Nanobody variants against small ribosomal subunit protein bS20

The target was small ribosomal subunit protein bS20 from an Acidobacteriota bacterium.

Target sequence: MANIKSAAKKARRDVKARLRNRGSRSSLKTQLKSFDALILSGNRAEALKLLPAIFGLVDRAQKTGLIHKNAANRKKSRLSIKVKKLK

Starting nanobody: QVQLQESGGGLEQPGGSLRLSCATSGVISSIVITGWYRQAPGKQRELVATFSKGGSTSYADFVEGRFTISRDNAKNTVYLQMNGLRPEDTAVYYCHALRVDYRRGAIYSYWGQGTQVTVSS

Backbone model:
């Protein structure tokens, strides 16, 4: 029992460390995928309501060096276009 | 954080019915979209149906009126009623939730572990 508990604790720590090591870029990518899922649902009103939050996410990623200014501007432009295309 | 628990999958005959359930728990007050995706072997995960916080629903074209998404607010559970099942509906069905944290300016996507639906040929 004690040896099994020790091994399980170590395995959980190792998983947590790996997730943390990839979290910054994976979190941005994942959140943008989440917004794309909202766009796919076709709900223009909710997409418009959330757009400022998404822009804030992209701006913070630029400020922290996760993405270059040109990439951030391109992402925001493409997102605006996608939302405008909704009915 | 949000936890999603799917249930209701199984084996059915063509033309049969199943009701999938997705119970949500955790920080659920800021969930703006709940929905269902499916993934057949060798295919990309595809959207099936969504239920927005405001009550709007949407469906993929392949649903063709056979599936209905609904929500029981008292149980914090979203359902997918699947009627007229076909062999091509065979897939793992995943519950999905989109949560917005306006204070942090963050959007979170959550996935269940999936429930298998098999429609015999």
């Amino acid at each position: 029992m004690a040896n099994i508990k020790s091994a399980a604790k170590k395995a959980r720590r190792d998983v947590k460390a790996r997730l943390r090591n990839r979290g910054s870029r994976s979190s941005l990518k994942t959140q943008l995928k989440s917004f794309d899922a909202l766009i796919l649902s076709g709900n223009r009103a909710e997409a418009l309501k959330l757009l400022p939050a998404i822009f804030g996410l992209v701006d913070r990623a630029q400020k922290t060096g996760l993405i270059h200014k040109n990439a951030a501007n391109r992402k925001k432009s493409r997102l605006s276009i996608k939302v405008k295309k909704l009915k | 954080q949000v936890q999603l628990q799917e249930s209701g999958g199984g084996l059915e005959q063509p033309g049969g019915s199943l009701r999938l359930s997705c119970a949500t728990s955790g920080v659920i007050s800021s969930i703006v979209i709940t929905g269902w995706y499916r993934q057949a072997p060798g295919k990309q995960r595809e959207l099936v149906a969504t239920f927005s916080k405001g009550g709007s629903t949407s469906y993929a074209d392949f649903v063709e009126g056979r599936f209905t998404i609904s929500r029981d607010n008292a149980k914090n559970t979203v359902y997918l009623q699947m009627n007229g099942l076909r062999p091509e509906d065979t897939a793992v069905y995943y519950c999905h939730a989109l949560r917005v944290d306006y204070r942090r300016g963050a959007i979170y996507s959550y996935w269940g572990q999936g429930t298998q639906v098999t429609v015999s040929s």

All structures and outcomes here were predicted computationally, and none has been verified by experiment.

The first variant carried Y108R+S109G in the nanobody's CDR3 (numbering is sequential along each chain). The reference, initially the starting design, had no reliable placement on the target, so neither old residue had identifiable partners. Predicted affinity was essentially unchanged, and the placement remained uncertain.

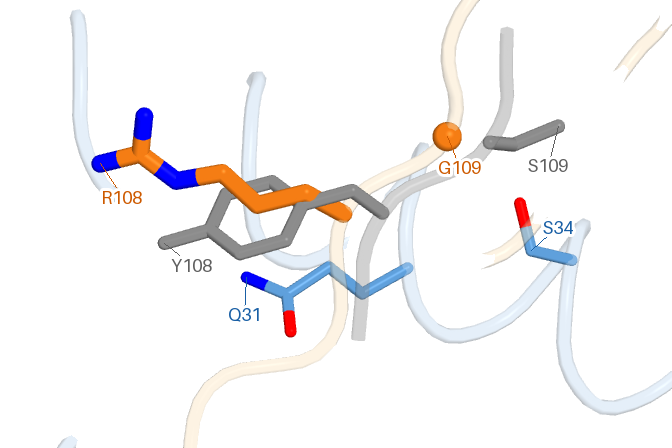
Y108R+S109G is shown with target Q31 and S34, with old side chains in gray, new ones in orange and target residues in blue. Each close-up shows one of several predicted models, with close polar atoms joined by dashes; only those that persist from model to model count as bonds in the text.

S56H put an imidazole ring in place of a CDR2 serine with no established contacts. It was predicted to be tolerated, but brought no gain and no clearer binding mode.

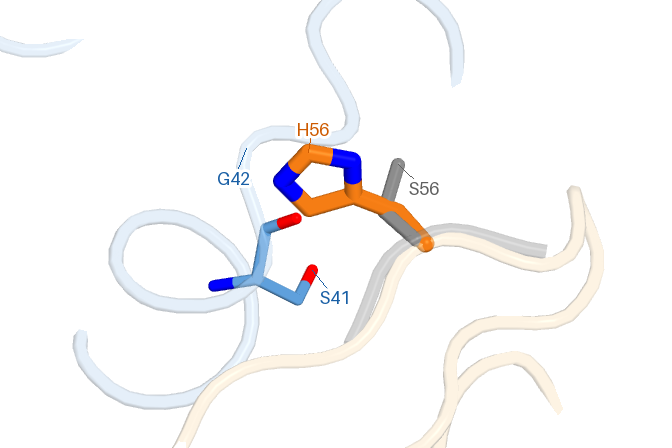
S56H is shown with target S41 and G42.

H96Y replaced a histidine at the base of CDR3, also without known partners. The calculation was indifferent to the larger ring, and the complex stayed poorly defined.

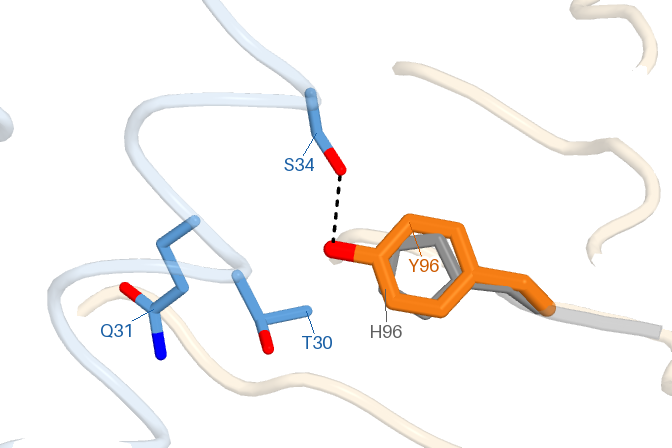
H96Y is shown with target T30, Q31 and S34.

V32K+Y102P changed a CDR1 valine and a CDR3 tyrosine whose contacts were unresolved. The pair was predicted to weaken binding. Adding a charge and restricting a loop with proline could each be costly, but no dependable structure emerged to distinguish them.

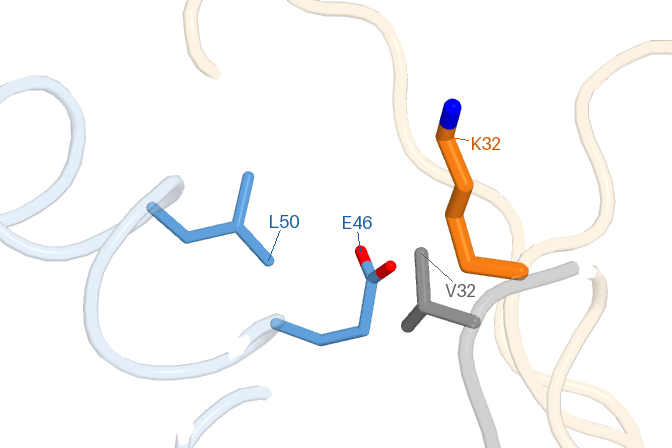
V32K is shown with target E46 and L50.

S58P replaced another CDR2 serine with no assignable partner. Predicted affinity held about level. The proline did rest against target S41, so a describable contact did not by itself mean a better design.

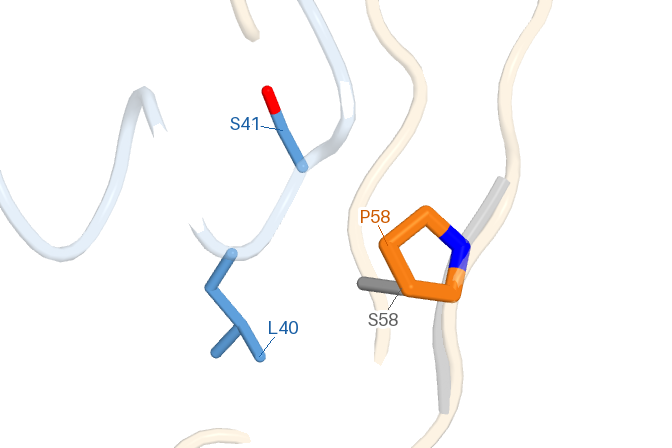
S58P is shown with target L40 and S41.

S58V+G105N changed that serine together with a CDR3 glycine, likewise unplaced. The calculation rated this about equal to the reference. V58 met target L40 and S41, and N105 lay against target A53, without a net benefit.

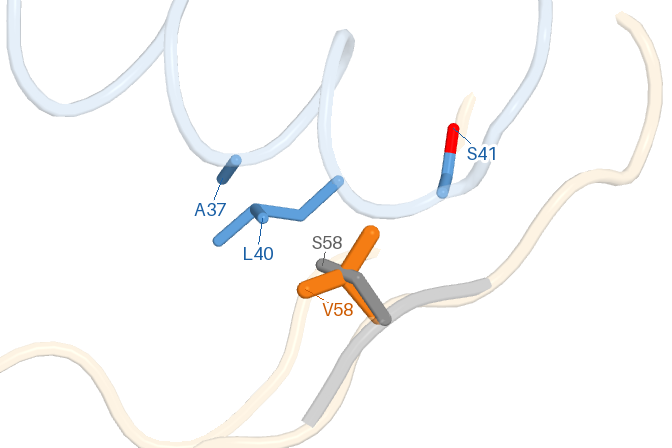
S58V is shown with target A37, L40 and S41.

S58L+S109L turned serines in CDR2 and CDR3, neither with defined contacts, into leucines. The variant was disfavored by the calculation. Its placement was unreliable, leaving unclear whether either leucine was too bulky or too nonpolar.

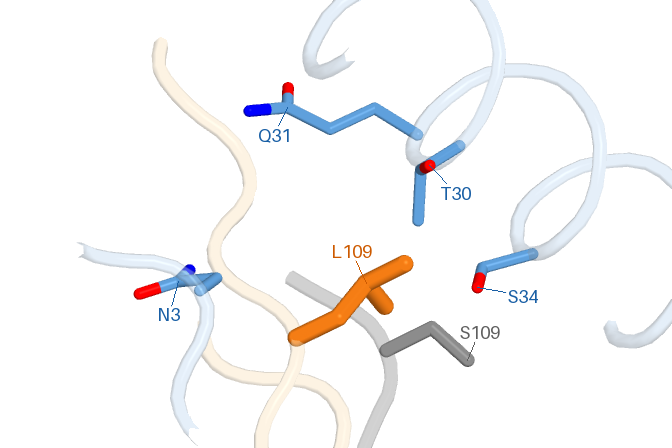
S109L is shown with target N3, T30, Q31 and S34.

R104Y exchanged a CDR3 arginine of unknown role for an aromatic residue. Predicted affinity decreased. The loss belonged to this replacement alone, but no trustworthy contacts were available to explain it.

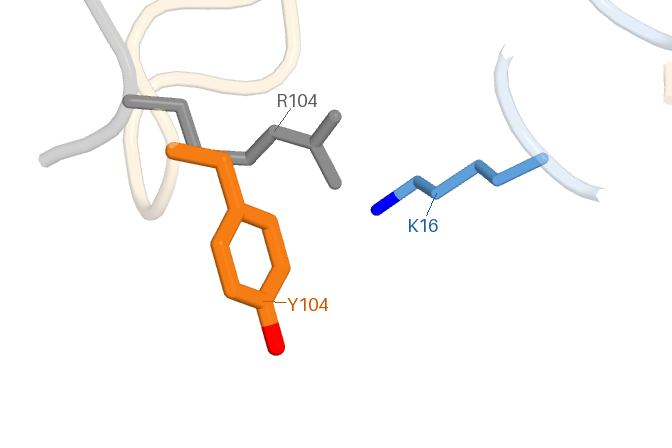
R104Y is shown with target K16.

G105W+I107Y put large rings at two CDR3 positions with no settled partners. The result was inferior by the score. Crowding was conceivable, though the modelled complex was too uncertain to demonstrate it.

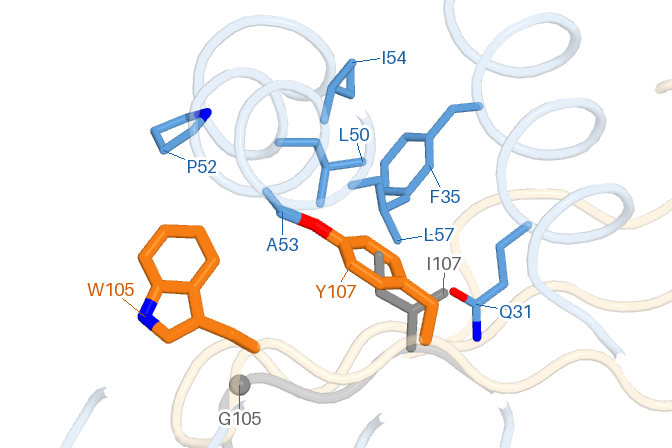
G105W+I107Y is shown with target Q31, F35, L50, A53 and I54.

K53E+S109N reversed a charge in CDR2 and introduced an amide in CDR3, where the old residues had no clear contacts. This was predicted to be damaging. The target is rich in lysine and arginine, yet the more negative nanobody found no convincing binding mode.

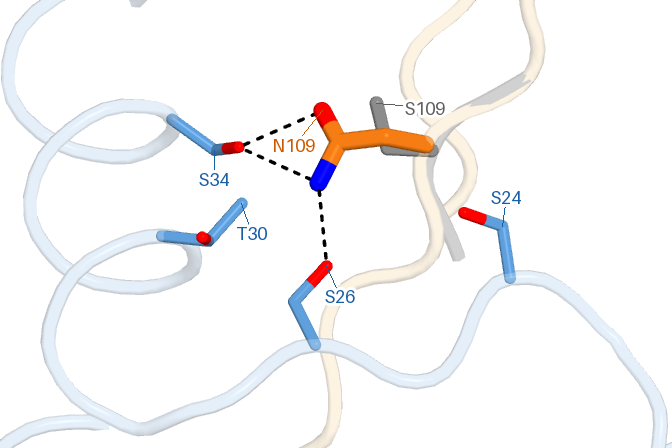
S109N is shown with target S24, S26, T30 and S34.

S58N returned to the CDR2 serine, still unplaced in the reference. It was predicted to be neutral. The asparagine touched target S41 and hydrogen bonded to its backbone. Since proline had fared similarly, this position apparently gained little from that bond.

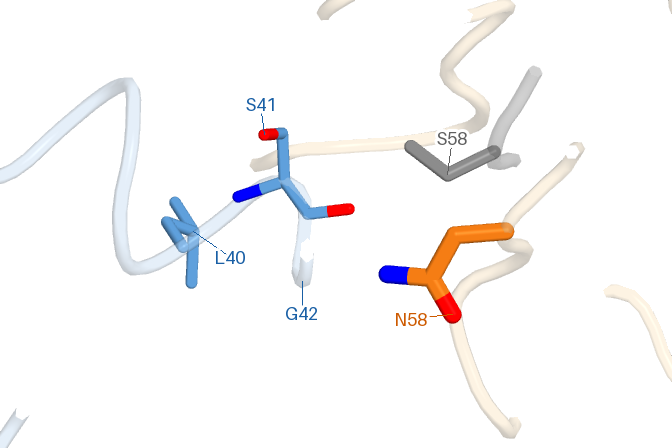
S58N is shown with target L40, S41 and G42.

V100Y+G105L enlarged two CDR3 residues whose partners were undetermined. The calculation disfavored the combination, and the interface remained unresolved. As with G105W+I107Y, extra bulk in this loop had not helped.

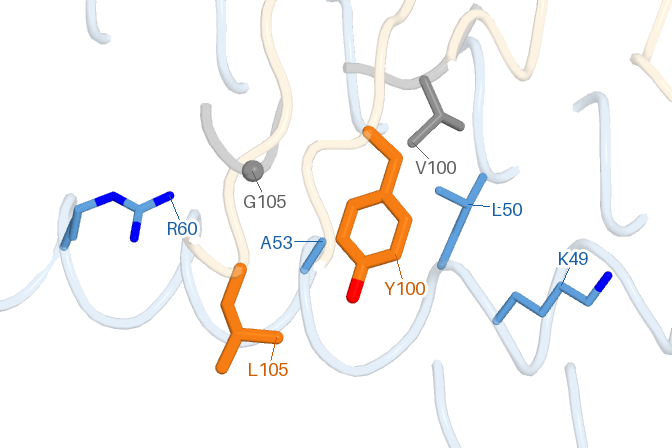
V100Y+G105L is shown with target K49, L50, A53 and R60.

S52T+Y102A added a methyl group in CDR2 and removed a ring from CDR3, with no reliable contacts for either original residue. Predicted affinity fell, and no credible pose appeared. Both variants lacking Y102 had now lost ground, although each carried a second replacement.

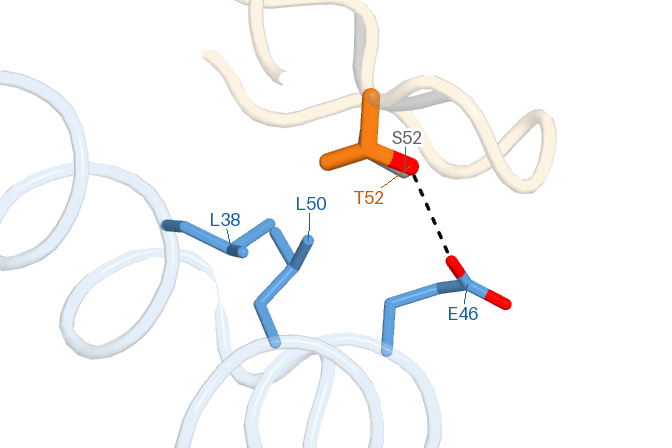
S52T is shown with target L38, E46 and L50.

L98G removed the side chain of a CDR3 leucine whose surroundings on the target were uncertain. It was predicted to weaken binding. The variant offered no firm contacts to interpret, but lost hydrophobic surface or a looser loop were plausible causes.

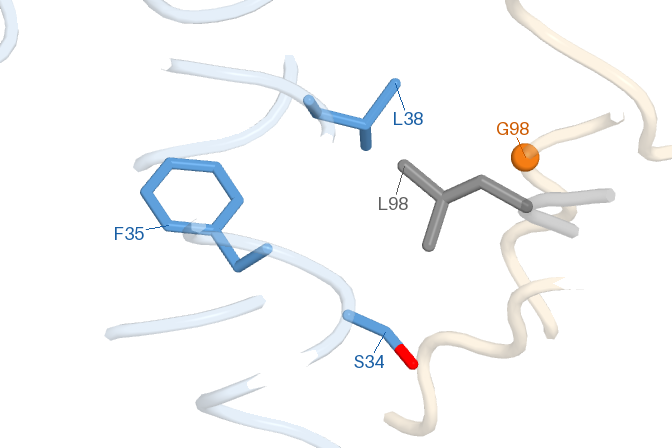
L98G is shown with target S34, F35 and L38.

G105K+S109Q placed long, polar side chains at the CDR3 glycine and serine, both still without assigned partners. Predicted affinity increased, and this variant became the reference. The nanobody now had a defined pose, with K105 against target A53 and Q109 touching and hydrogen bonding to target S34. Glutamine may have offered reach that serine and asparagine lacked and polarity that leucine lacked, while lysine could lay its flexible chain on the helix and leave its charge in water. Neither replacement was tested alone, so the credit belonged to the pair.

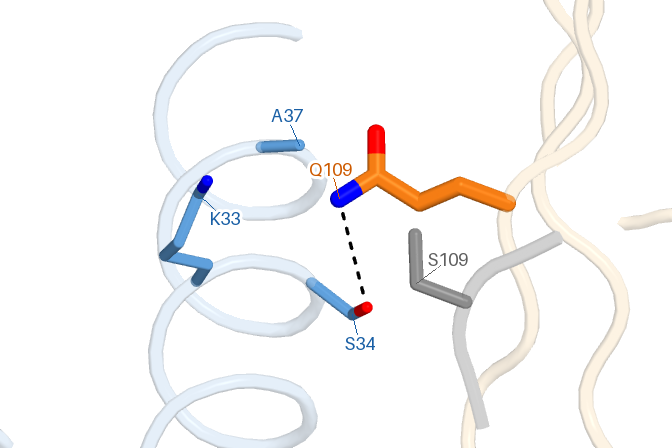
S109Q is shown with target K33, S34 and A37.

S58T+I107D was built on this new reference. Binder S58 only grazed target S41, whereas I107 nestled against target S34, F35 and L50 and made a backbone hydrogen bond to target Q31. The variant was strongly disfavored by the calculation, and the defined pose was lost. The likelier cause was a carboxylate on the hydrophobic F35 and L50 surface, though this pair could not exclude an effect of T58.

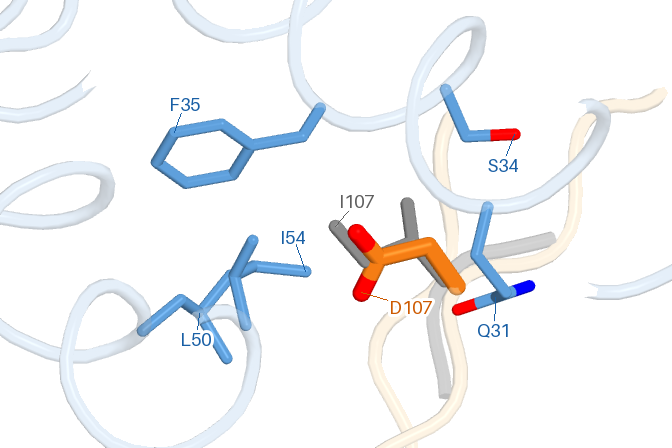
I107D is shown with target Q31, S34, F35, L50 and I54.

I33T changed a CDR1 isoleucine that lay against target S41 and N43. It was predicted to strengthen binding greatly and was carried forward in the reference. T33 kept the contact with S41 and formed a hydrogen bond to N43, while the backbone of binder V32 gained a hydrogen bond to N43 as well. Threonine is branched like isoleucine, but smaller and equipped with a hydroxyl. It probably suited this polar helix end and adjoining loop better, and may have let the CDR1 backbone settle into bonding position.

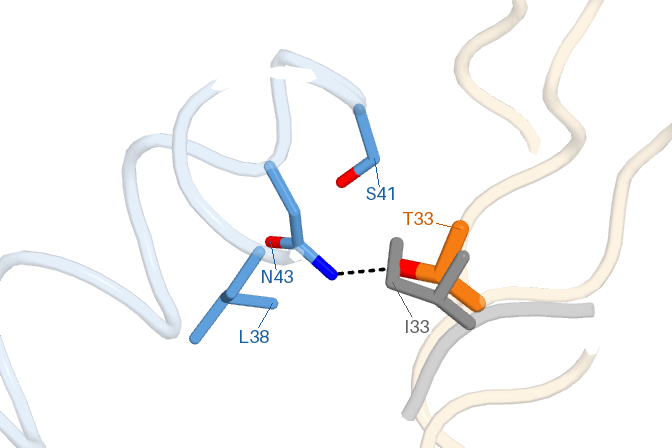
I33T is shown with target L38, S41 and N43.

Y102H+I107A shrank two CDR3 side chains. Binder Y102 had hydrogen bonded to target E46 and leaned on K49 and L50, while I107 covered target S34, F35 and L50 and bonded to Q31 through its backbone. The variant was inferior by the score. H102 kept E46 and K49 but no longer reached L50. A107 retained the Q31 bond and the S34 contact and added a backbone bond to S34, but lost F35 and L50. Binder Q109 gave up its hydrogen bond to S34 and gained contact with target A37. With much of the polar bonding preserved, the reduced hydrophobic coverage was the likely cost, though it could not be divided between the replacements.

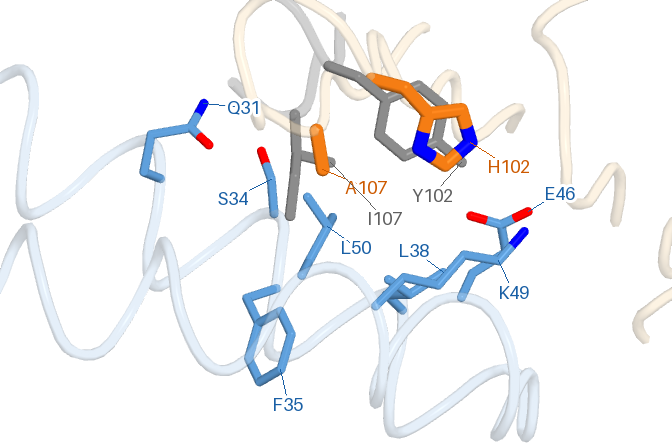
Y102H+I107A is shown with target Q31, S34, F35, E46, K49 and L50.

I107D on its own replaced the same isoleucine, with its backbone bond to target Q31 and its contacts with S34, F35 and L50. Predicted affinity decreased sharply, and the nanobody could no longer be placed reliably. Aspartate alone was therefore enough to produce the kind of loss seen with S58T+I107D. Burying its charge against phenylalanine and leucine would mean shedding water without a compensating partner, which probably explained why it fared worse than the variant with alanine here.

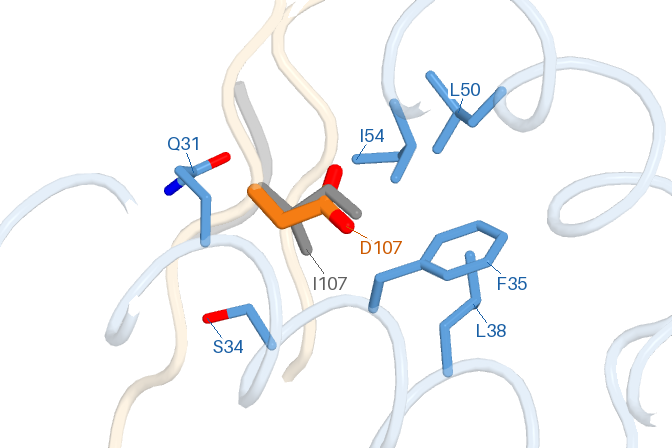
I107D is shown with target Q31, S34, F35, L38, L50 and I54.

The best design overall carried I33T+G105K+S109Q. It was far superior to the start by the score and had a confidently predicted interface.

Final sequence: QVQLQESGGGLEQPGGSLRLSCATSGVISSIVTTGWYRQAPGKQRELVATFSKGGSTSYADFVEGRFTISRDNAKNTVYLQMNGLRPEDTAVYYCHALRVDYRRKAIYQYWGQGTQVTVSS

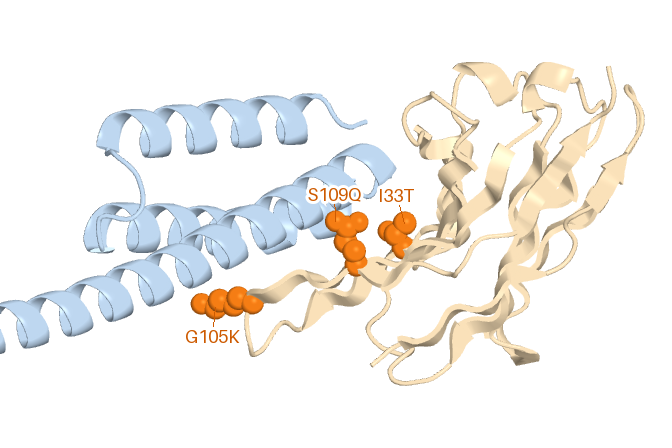
The whole final complex is shown with the target in pale blue, the binder in pale orange and the side chains that differ from the start as orange spheres.

For this target, the predictions favored hydrophobic coverage of a helical surface with hydrogen bonds around its edges. CDR3 supplied most of the coverage: binder I107 on target F35 and L50, L98 on A37 and L38, V100 on L50, and Y102 on K49 and L50 with a hydrogen bond to E46. Framework L47 added contact with target L40.

At the polar edge, the clearest preference was a small hydroxyl-bearing residue at binder position 33. T33 and the V32 backbone engaged target N43, beside binder T50 bonding to the backbone of target S41. Long, polar K105 and Q109, meeting target A53 and S34, were favored as a pair. Positions 56, 58 and 96 offered no gain with the residues tried.

Above all, the predictions argued against aspartate at binder position 107, and more mildly against L98G and R104Y. Shrinking Y102 or I107, or adding large hydrophobic residues at 100, 105, 107 or 109, also fared poorly, although that evidence came only from paired replacements.